# Mutating an antibody Fv against a DUF982 protein

The surface this antibody covers is built from loops near the target's N-terminus, neighbouring strands and the C-terminal tail, and it mixes basic side chains with hydrophobic ones. The target is a DUF982 domain-containing protein from Ensifer, possibly a single domain of it.

Target sequence: MVESWNKCVIISLPELDGAQIVWTPNKATVLLGENWPAASGVAYFDAVDKCSDAMVGTYPWEQVRVAFIAAIAEAKVTRLR

Starting Fv: VH: EVKLEESGGGLVQPGGSMKLSCAASGFTLSSYMINWVRQSPEKGLEWVAEINKGGNSEAIYYAESVKERFTILRDDSKSSVYLQMNSLRAEDTGIYYCSRDIAEIDGKPAILFDVWGAGTTVTVSS VL: DIQMTQSPTSLSASVGETVTITCRTSENIYKLLTWYQQKQGKSPQVLVYNANNLADGVPSRFSGSGSGTQYSLKINSLQPEDFGTYYCQHIHYDSWTFGGGTKLEIK

Predicted structure:
């Protein structure tokens, strides 16, 4: 069974060519760690922590999506979906 | 073989209620997001509502024109999506389609409704 | 909200001609724009997704282009079966928007 969020998030990041589709905490972790405009802010670190917790099975995946969207808004990352 | 089929349309008075059904066949409904889109001569195609795959209520969205009057529901065990319409108005008249929302192709983001039903007609008239 | 303006509203052309339909947006939509064809009495069918990708089974005489806030659908060597109504579509966050439509009539 392929695990994913019930709805994706699509964003545009300055350093990446093309829009990025995110279905999982795993993908979100990579973008937050490697491609985020600024590794700072309350929502940023909350999203990082919740993604980590979800990957070890200690946090609900759908609520990680909510935290990720908050980090998008905090960093003023363009959200396409 | 992939198919969506709408039903439940008909004539209804202003202020009335109606429930539309969208039956899926040829694919696993729980793996897809589903949208309702309506069509009228005056407005053309107009998006109505979206329900996420699974049952997660946090990713259900409505057009402003139908918010708090319409409810989109899914029952994956019956391979069906529903649109409960309350407090109907003349401007809700139209052909109602359900459509399968696909968010990516070959690992890249895509935005399209790749499967549409044939539609069911709702007429709100006194 | 993203405003979408589709033009022209209607168009008449002869078989064999080339026509272009445009969709303009109030903000950059990063090529996340899809074109649909709707024939009389039928539901819409996807033609082009993400501005310039031809959907499976669509004839190569259809092509899409554009970026930023302006997008076009081009039909080369117009055929009798191409008449109908064409719509552009975009999503902004959680809201889908369709263009107003272009009715293509064959002379």
């Amino acid at each position: 069974m392929v695990e994913s969020w019930n709805k994706c998030v699509i964003i545009s990041l300055p350093e990446l060519d093309g829009a990025q589709i995110v279905w999982t905490p795993n993908k979100a972790t990579v973008l937050l760690g490697e491609n985020w405009p600024a590794a700072s802010g309350v929502a940023y670190f909350d999203a990082v922590d919740k993604c980590s917790d979800a990957m070890v099975g200690t946090y609900p995946w759908e609520q990680v999506r909510v935290a990720f969207i908050a980090a998008i808004a905090e960093a003023k990352v363009t959200r396409l979906r | 073989e992939v198919k969506l089929e709408e039903s439940g349309g008909g004539l209804v008075q202003p202020g009335g209620s109606m429930k539309l059904s969208c039956a899926a066949s040829g694919f696993t409904l729980s793996s897809y997001m589903i949208n309702w889109v309506r069509q009228s001569p005056e407005k053309g195609l107009e998006w109505v509502a979206e329900i996420n795959k699974g049952g997660n209520s946090e990713a259900i969205y409505y057009a402003e024109s139908v918010k708090e009057r319409f409810t989109i529901l899914r029952d994956d065990s019956k391979s069906s999506v529903y649109l409960q319409m309350n407090s109907l108005r003349a401007e809700d008249t139209g052909i109602y389609y359900c459509s399968r929302d696909i968010a990516e192709i070959d690992g890249k983001p895509a935005i399209l409704f790749d499967v549409w039903g044939a539609g069911t007609t709702v007429t709100v008239s006194s | 909200d993203i405003q979408m303006t589709q033009s022209p509203t209607s168009l008449s052309a002869s078989v064999g001609e080339t026509v272009t339909i445009t969709c303009r947006t109030s903000e950059n939509i990063y090529k996340l724009l899809t074109w649909y064809q709707q024939k009389q009495g039928k539901s819409p069918q996807v033609l082009v997704y993400n501005a310039n990708n031809l959907a499976d089974g669509v004839p190569s005489r259809f092509s899409g282009s554009g970026s930023g806030t302006q997008y076009s659908l081009k039909i080369n060597s117009l055929q009798p079966e191409d008449f109908g109504t064409y719509y552009c579509q975009h999503i902004h966050y959680d809201s889908w928007t369709f263009g107003g439509g272009t009715k293509l009539e064959i002379k």

All structures and outcomes here are computed from models of the interface, and none is measured. Numbering is sequential along each chain. Each step mutates the reference, meaning the best design so far, and is compared with it.

## Step 1: heavy-chain E50N, light-chain Y30F

The short version for E50N with Y30F: likely worse binding. In the reference, heavy-chain Glu50 forms salt bridges with target Lys7 and Arg81, while light-chain Tyr30 rests against target Thr78 and Leu80. The variant has no reliable pose. Phenylalanine keeps the ring, whereas asparagine removes the charge, so E50N is the likelier cause. The starting design remains the reference.

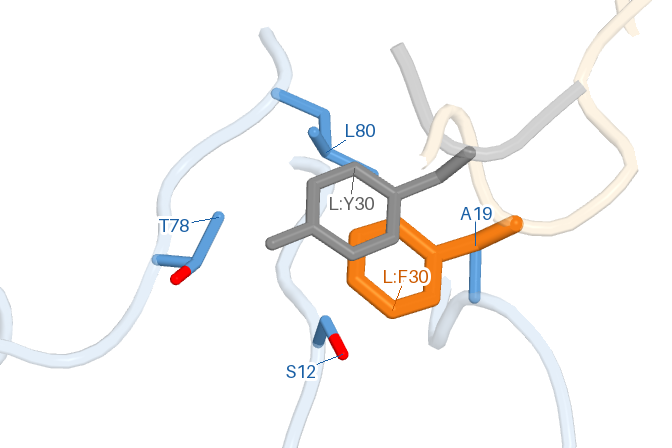
Light-chain Y30F near target Ser12, Ala19, Thr78 and Leu80, with the old side chain gray, the new one orange and target residues blue. These views use one predicted model apiece and draw its polar contacts as dashes; the text counts only contacts that most of the models share.

## Step 2: heavy-chain P109T, light-chain D94K

P109T with D94K is likely a setback. Heavy-chain Pro109 lies across target Ile10, Ala19, Gln20 and Ile21, and light-chain Asp94 pairs with target Lys7 and Arg79. The variant cannot be placed with confidence. Threonine may suit the largely nonpolar patch less well, and lysine brings positive charge to a basic site. Neither is kept.

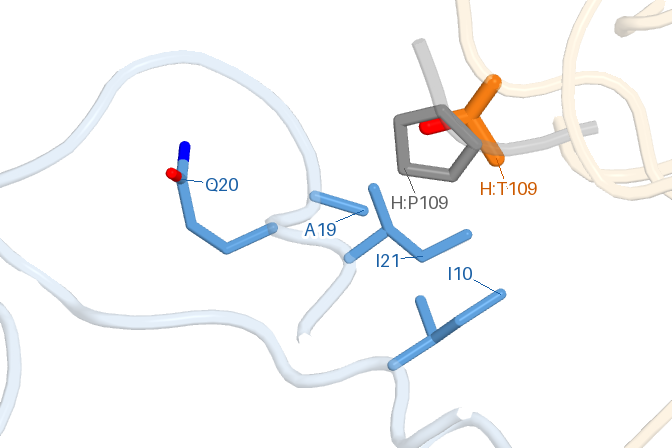
Heavy-chain P109T, overlaid on the reference pose, with target Ile10, Ala19, Gln20 and Ile21.

## Step 3: heavy-chain G54R, N56S

Swapping in G54R and N56S is predicted to make the Fv a much stronger binder. Both original residues only graze target Asn6. Heavy-chain Ser56 now sits against it, while Arg54 finds no consistent partner.

The pose shifts. Heavy-chain Tyr61 gains a hydrogen bond to target Lys7, and Lys53 gains one to the backbone of target Trp5 but loses its backbone pairing with Asn6. The heavy-chain Glu50 bridge to Lys7 also goes. These mixed changes do not readily explain so large a gain. Both mutations enter the reference.

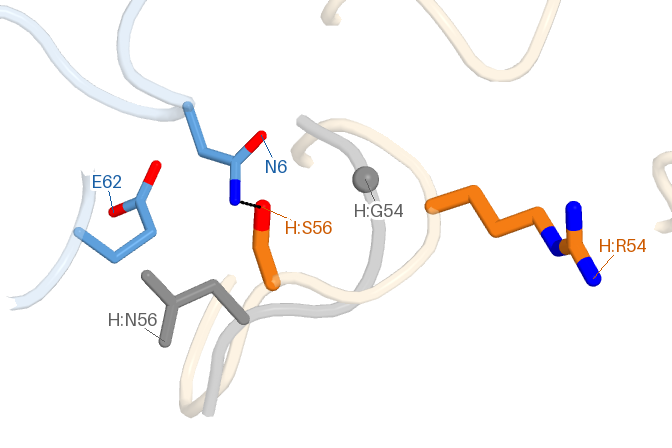
Heavy-chain N56S and G54R with target Asn6 and Glu62.

## Step 4: light-chain Y30Q, K31Y, Y93M

The Fv bearing Y30Q, K31Y and Y93M is predicted to engage the target more tightly than the reference does. On the light chain, Gln30 replaces the tyrosine's broad contact with a hydrogen bond to target Ser12, still touching Leu80. Tyr31 trades a salt bridge with target Asp17 for a hydrogen bond to the Ala19 backbone. Met93 covers less of the target's tail than tyrosine did, but keeps the Arg79 contact and the backbone hydrogen bond with Leu80.

The pose moves again, restoring the bridge from heavy-chain Glu50 to target Lys7, which may contribute. All three mutations carry forward.

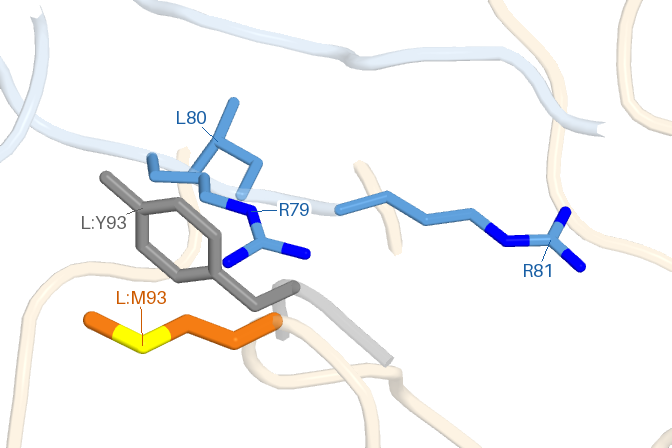
Light-chain Y93M, with the old binder overlaid on the new pose, beside target Arg79, Leu80 and Arg81.

## Step 5: heavy-chain K53M, light-chain I91P

With K53M and I91P, predicted binding improves. Heavy-chain Met53 gives up the lysine's contact with target Trp23, keeps the backbone pairing with target Asn6 and adds another hydrogen bond to it from its own backbone. Light-chain Pro91 touches target Arg81, as isoleucine did. Elsewhere, heavy-chain Ser56 exchanges a hydrogen bond to target Asn6 for close contact with Asn6 and Glu62. Shedding a positive charge near a basic surface may help, though neither mutation is tested alone. This becomes the reference.

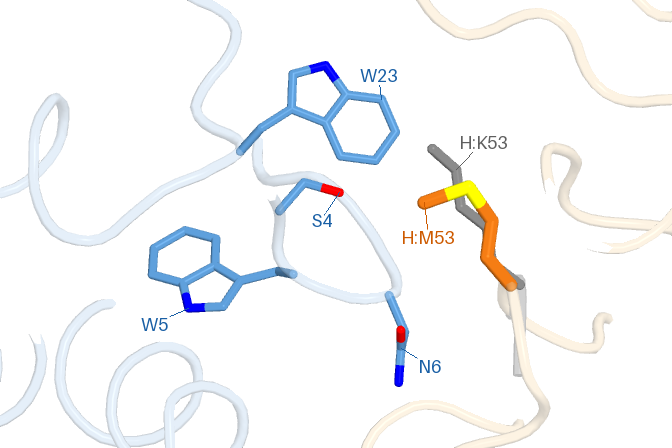
Heavy-chain K53M with target Ser4, Trp5, Asn6 and Trp23.

## Step 6: heavy-chain E50Q, N52Y, light-chain M93W

The short version for E50Q, N52Y and M93W: likely much worse binding. No dependable pose emerges. Glutamine resembles heavy-chain Glu50 in shape but cannot form its salt bridges with target Lys7 and Arg81. The new rings may also crowd the places where heavy-chain Asn52 meets target Asn6 and light-chain Met93 meets target Arg79. The reference stands.

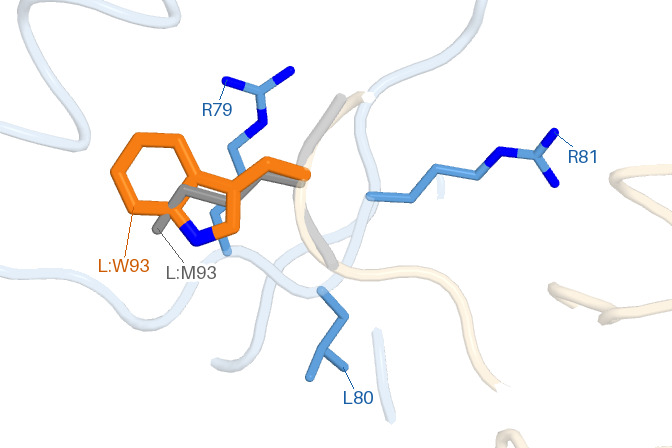
Light-chain M93W beside target Arg79, Leu80 and Arg81.

## Step 7: heavy-chain M53L, A59G, light-chain L32I

M53L with A59G and L32I is likely a major setback. Heavy-chain Leu53 reaches target Trp23 and keeps the backbone pairing with Asn6, but loses the additional hydrogen bond. Heavy-chain Gly59 lacks the methyl group that touched target Lys7, while light-chain Ile32 still meets target Leu80. Heavy-chain Ser56 also leaves target Asn6 and Glu62, suggesting that CDR-H2 has loosened. The variant is dropped.

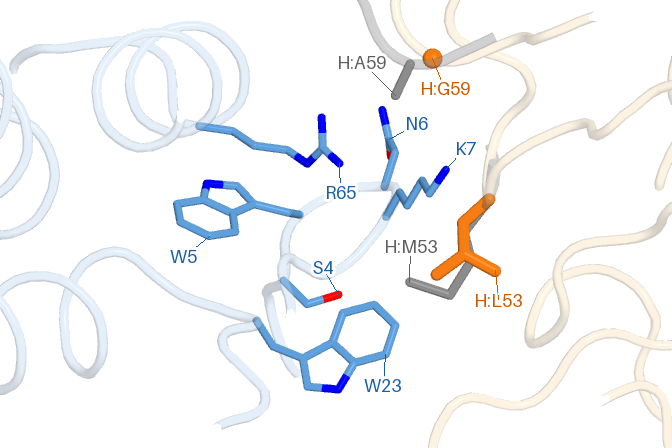
Heavy-chain M53L and A59G with target Asn6, Lys7, Trp23 and nearby residues.

## Step 8: heavy-chain E50G, S56G, G107S

Swapping in E50G, S56G and G107S is expected to leave a far weaker binder. Its pose is uncertain. The glycines remove the heavy-chain acid that bridges target Lys7 and Arg81, and the serine beside target Asn6 and Glu62. Heavy-chain Gly107 only brushes target Ile21, so the first two changes look more costly. None is retained.

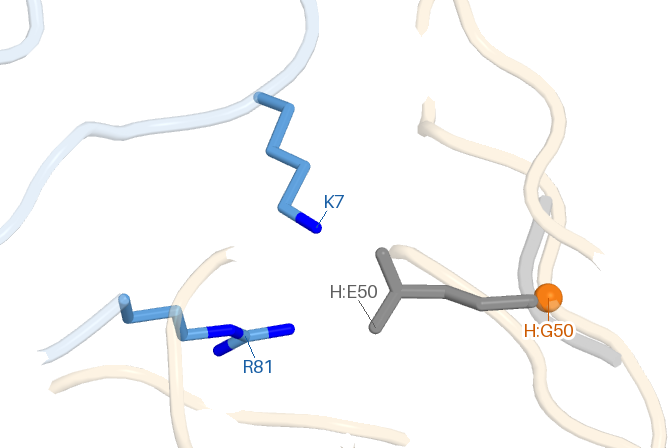
Heavy-chain E50G, overlaid on the reference pose, with target Lys7 and Arg81.

## Step 9: heavy-chain N52D, A103T, light-chain H92M

The Fv bearing N52D, A103T and H92M is predicted to engage the target far less tightly than the reference does. Heavy-chain Asp52 moves from target Asn6 to Lys7 without forming a salt bridge, and Thr103 meets target Ile10 instead of Trp23. Light-chain position 92 remains peripheral. Heavy-chain Met53 loses its hydrogen bonds to target Asn6, a plausible source of the decline. The reference is unchanged.

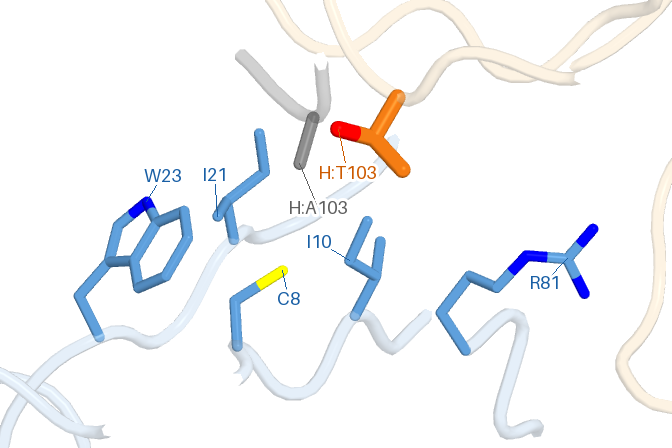
Heavy-chain A103T with target Cys8, Ile10, Ile21, Trp23 and Arg81.

## Step 10: heavy-chain M53T, light-chain M93D, W96Y

With M53T, M93D and W96Y, predicted binding weakens sharply. Light-chain Asp93 gains a salt bridge with target Arg79, and Tyr96 adds a hydrogen bond to target Arg81. However, Asp93 loses the backbone pairing with target Leu80, and heavy-chain Thr53 no longer holds target Asn6. The new side-chain bonds apparently do not make up for the lost backbone bonds. These mutations are set aside.

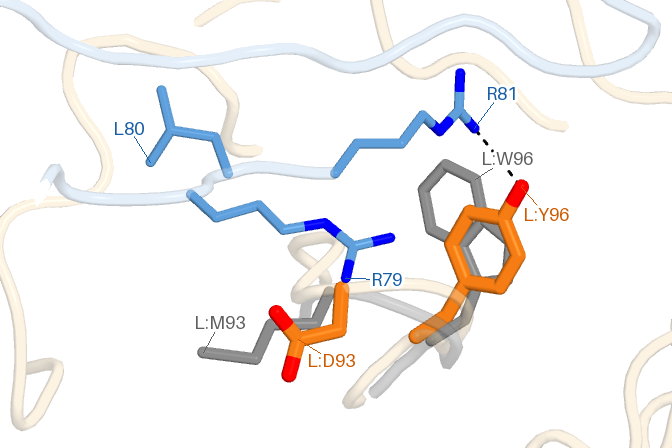
Light-chain M93D and W96Y with target Arg79, Leu80 and Arg81.

## Step 11: heavy-chain S56T, A103F, K108R

The short version for S56T, A103F and K108R: likely much worse binding. On the heavy chain, Thr56 loses the serine's contacts with target Asn6 and Glu62, Phe103 still touches target Trp23, and Arg108 loses a marginal contact with target Ile21. The pose shifts, breaking the hydrogen bonds between heavy-chain Met53 and target Asn6. Added bulk may be displacing the loops. The reference stays.

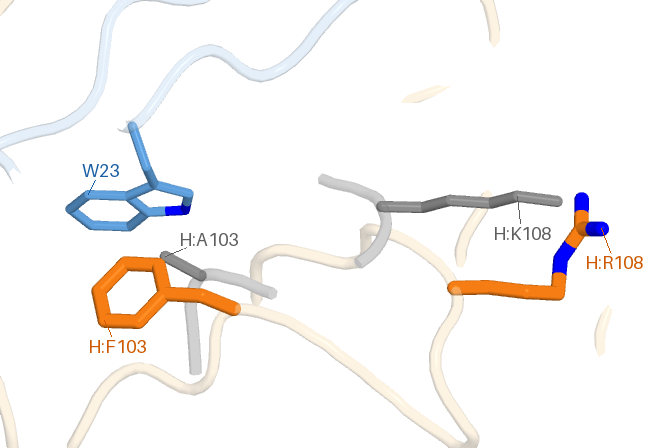
Heavy-chain A103F and K108R, with the old binder overlaid on the new pose, near target Trp23.

## Step 12: heavy-chain D101S, light-chain N28Q

D101S with N28Q is likely a large setback. The model finds no convincing pose. Heavy-chain Asp101 forms a salt bridge with target Arg81 that neutral serine cannot replace. Light-chain Asn28 hardly reaches target Leu80 and changes conservatively, which points toward the missing acid as the cause. Both mutations are discarded.

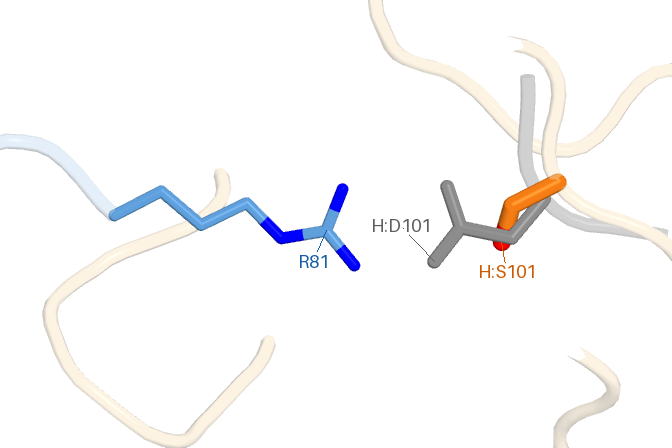
Heavy-chain D101S, overlaid on the reference pose, with target Arg81.

## Step 13: heavy-chain E50Y, light-chain M93E

Swapping in E50Y and M93E is predicted to make the Fv a much weaker binder. Its placement is unresolved. Tyrosine puts a neutral ring where heavy-chain Glu50 pairs with target Lys7 and Arg81. Light-chain Glu93 could in principle pair with target Arg79, but an acid there does not appear to compensate. The reference is kept.

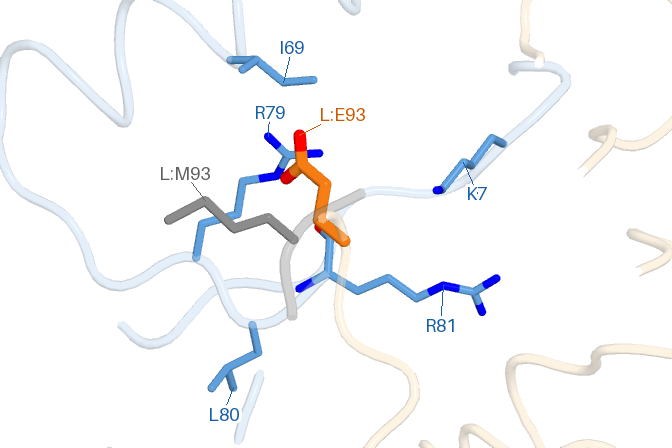
Light-chain M93E, overlaid on the reference pose, with target Lys7, Ile69, Arg79, Leu80 and Arg81.

## Step 14: heavy-chain N52K, A103I

The Fv bearing N52K and A103I is expected to hold the target far less tightly than the reference does. Heavy-chain Lys52 leaves target Asn6 and lies near Arg81, where the like charges probably repel. Heavy-chain Ile103, like threonine earlier, meets target Ile10 instead of Trp23. In the shifted pose, heavy-chain Glu50 loses target Lys7 and Met53 loses its backbone pairing with Asn6. Neither mutation carries forward.

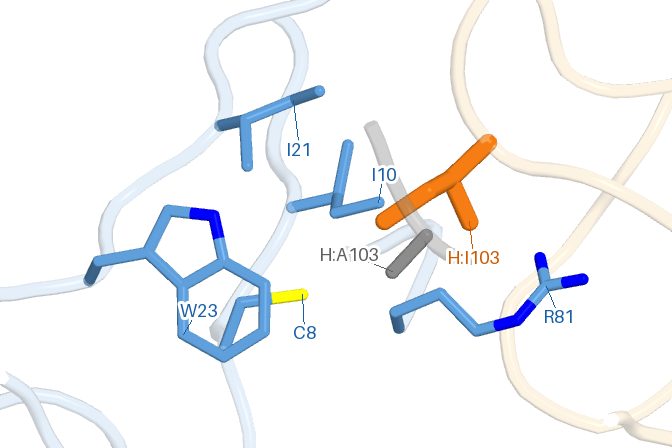
Heavy-chain A103I with target Cys8, Ile10, Ile21, Trp23 and Arg81.

## Step 15: heavy-chain A59L, light-chain L32N, W96F

With A59L, L32N and W96F, modelled binding falls steeply. Heavy-chain Leu59 only skims target Lys7 and its surroundings, where alanine made firm contact. Light-chain Asn32 offers target Leu80 a polar partner in place of a hydrophobic one, and the smaller Phe96 scarcely reaches target Arg81. Heavy-chain Glu58 also loses a hydrogen bond to target Gln63. Poorer fit at several sites may add up, and the reference remains.

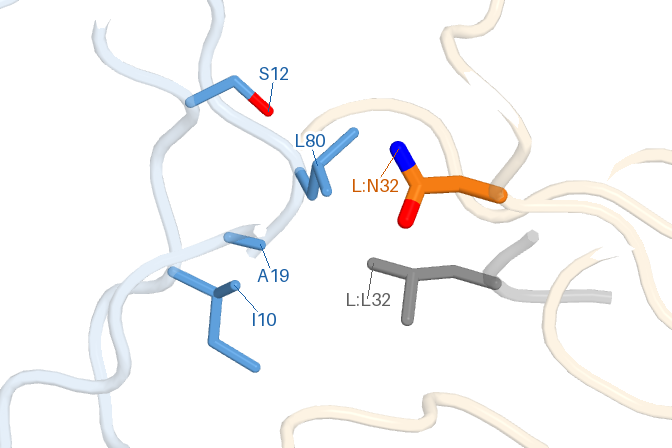
Light-chain L32N with target Ile10, Ser12, Ala19 and Leu80.

## Step 16: heavy-chain M33F, N52L, D101Y

The short version for M33F, N52L and D101Y: likely much worse binding. No trustworthy pose results. On the heavy chain, a rigid ring replaces the flexible Met33 against target Lys7 and Arg81, leucine replaces the polar Asn52 beside target Asn6, and tyrosine removes the Asp101 charge that pairs with Arg81. Any of these could contribute, and none is adopted.

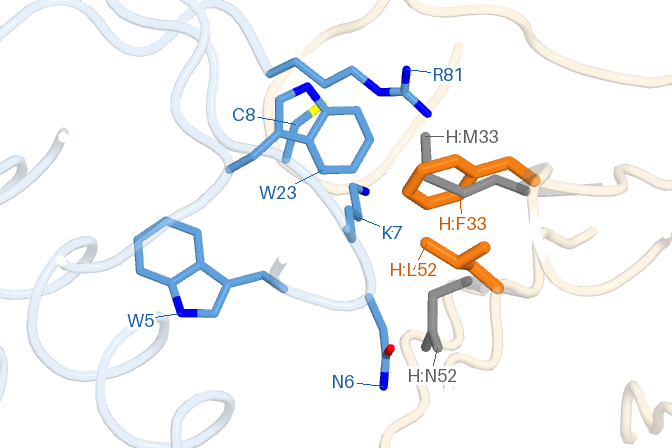
Heavy-chain M33F and N52L, overlaid on the reference pose, with target Asn6, Lys7, Trp23, Arg81 and nearby residues.

## The resulting design

The best design comes from step 5. It carries heavy-chain K53M, G54R and N56S, and light-chain Y30Q, K31Y, I91P and Y93M. Its interface is modelled with confidence, and its predicted binding is far better than the starting design's.

Final Fv: VH: EVKLEESGGGLVQPGGSMKLSCAASGFTLSSYMINWVRQSPEKGLEWVAEINMRGSSEAIYYAESVKERFTILRDDSKSSVYLQMNSLRAEDTGIYYCSRDIAEIDGKPAILFDVWGAGTTVTVSS VL: DIQMTQSPTSLSASVGETVTITCRTSENIQYLLTWYQQKQGKSPQVLVYNANNLADGVPSRFSGSGSGTQYSLKINSLQPEDFGTYYCQHPHMDSWTFGGGTKLEIK

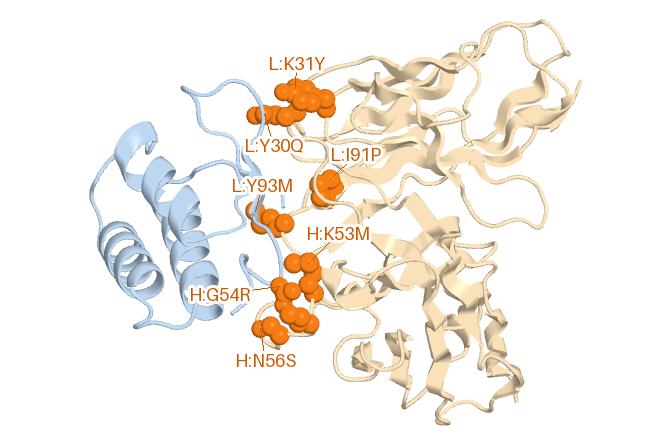
The whole final complex, with the target pale blue, the binder pale orange and side chains that differ from the start as orange spheres.

## What this target wants

The predictions favor acids facing the target's basic residues: heavy-chain Glu50 for Lys7 and Arg81, heavy-chain Asp101 for Arg81, and light-chain Asp94 for Arg79. Every variant replacing one of them lacks a confident pose, although each also carries other mutations.

They also favor backbone hydrogen bonds from heavy-chain Met53 to target Asn6 and from light-chain Met93 to target Leu80. Around these, the preferred heavy-chain residues are small: Asn52 and Ser56 at target Asn6, Ala59 at Lys7 and Ala103 at Trp23. Nonpolar contact comes from heavy-chain Pro109 on target Ile10 and Ile21, light-chain Leu32 on target Leu80, and heavy-chain Met33 and light-chain Pro91 and Trp96 on target Arg81. Light-chain Gln30 supplies a polar partner for target Ser12.

The models argue against neutralizing those acids, placing positive charge beside the target's arginines, enlarging the small heavy-chain residues, or trading backbone pairing for a new salt bridge.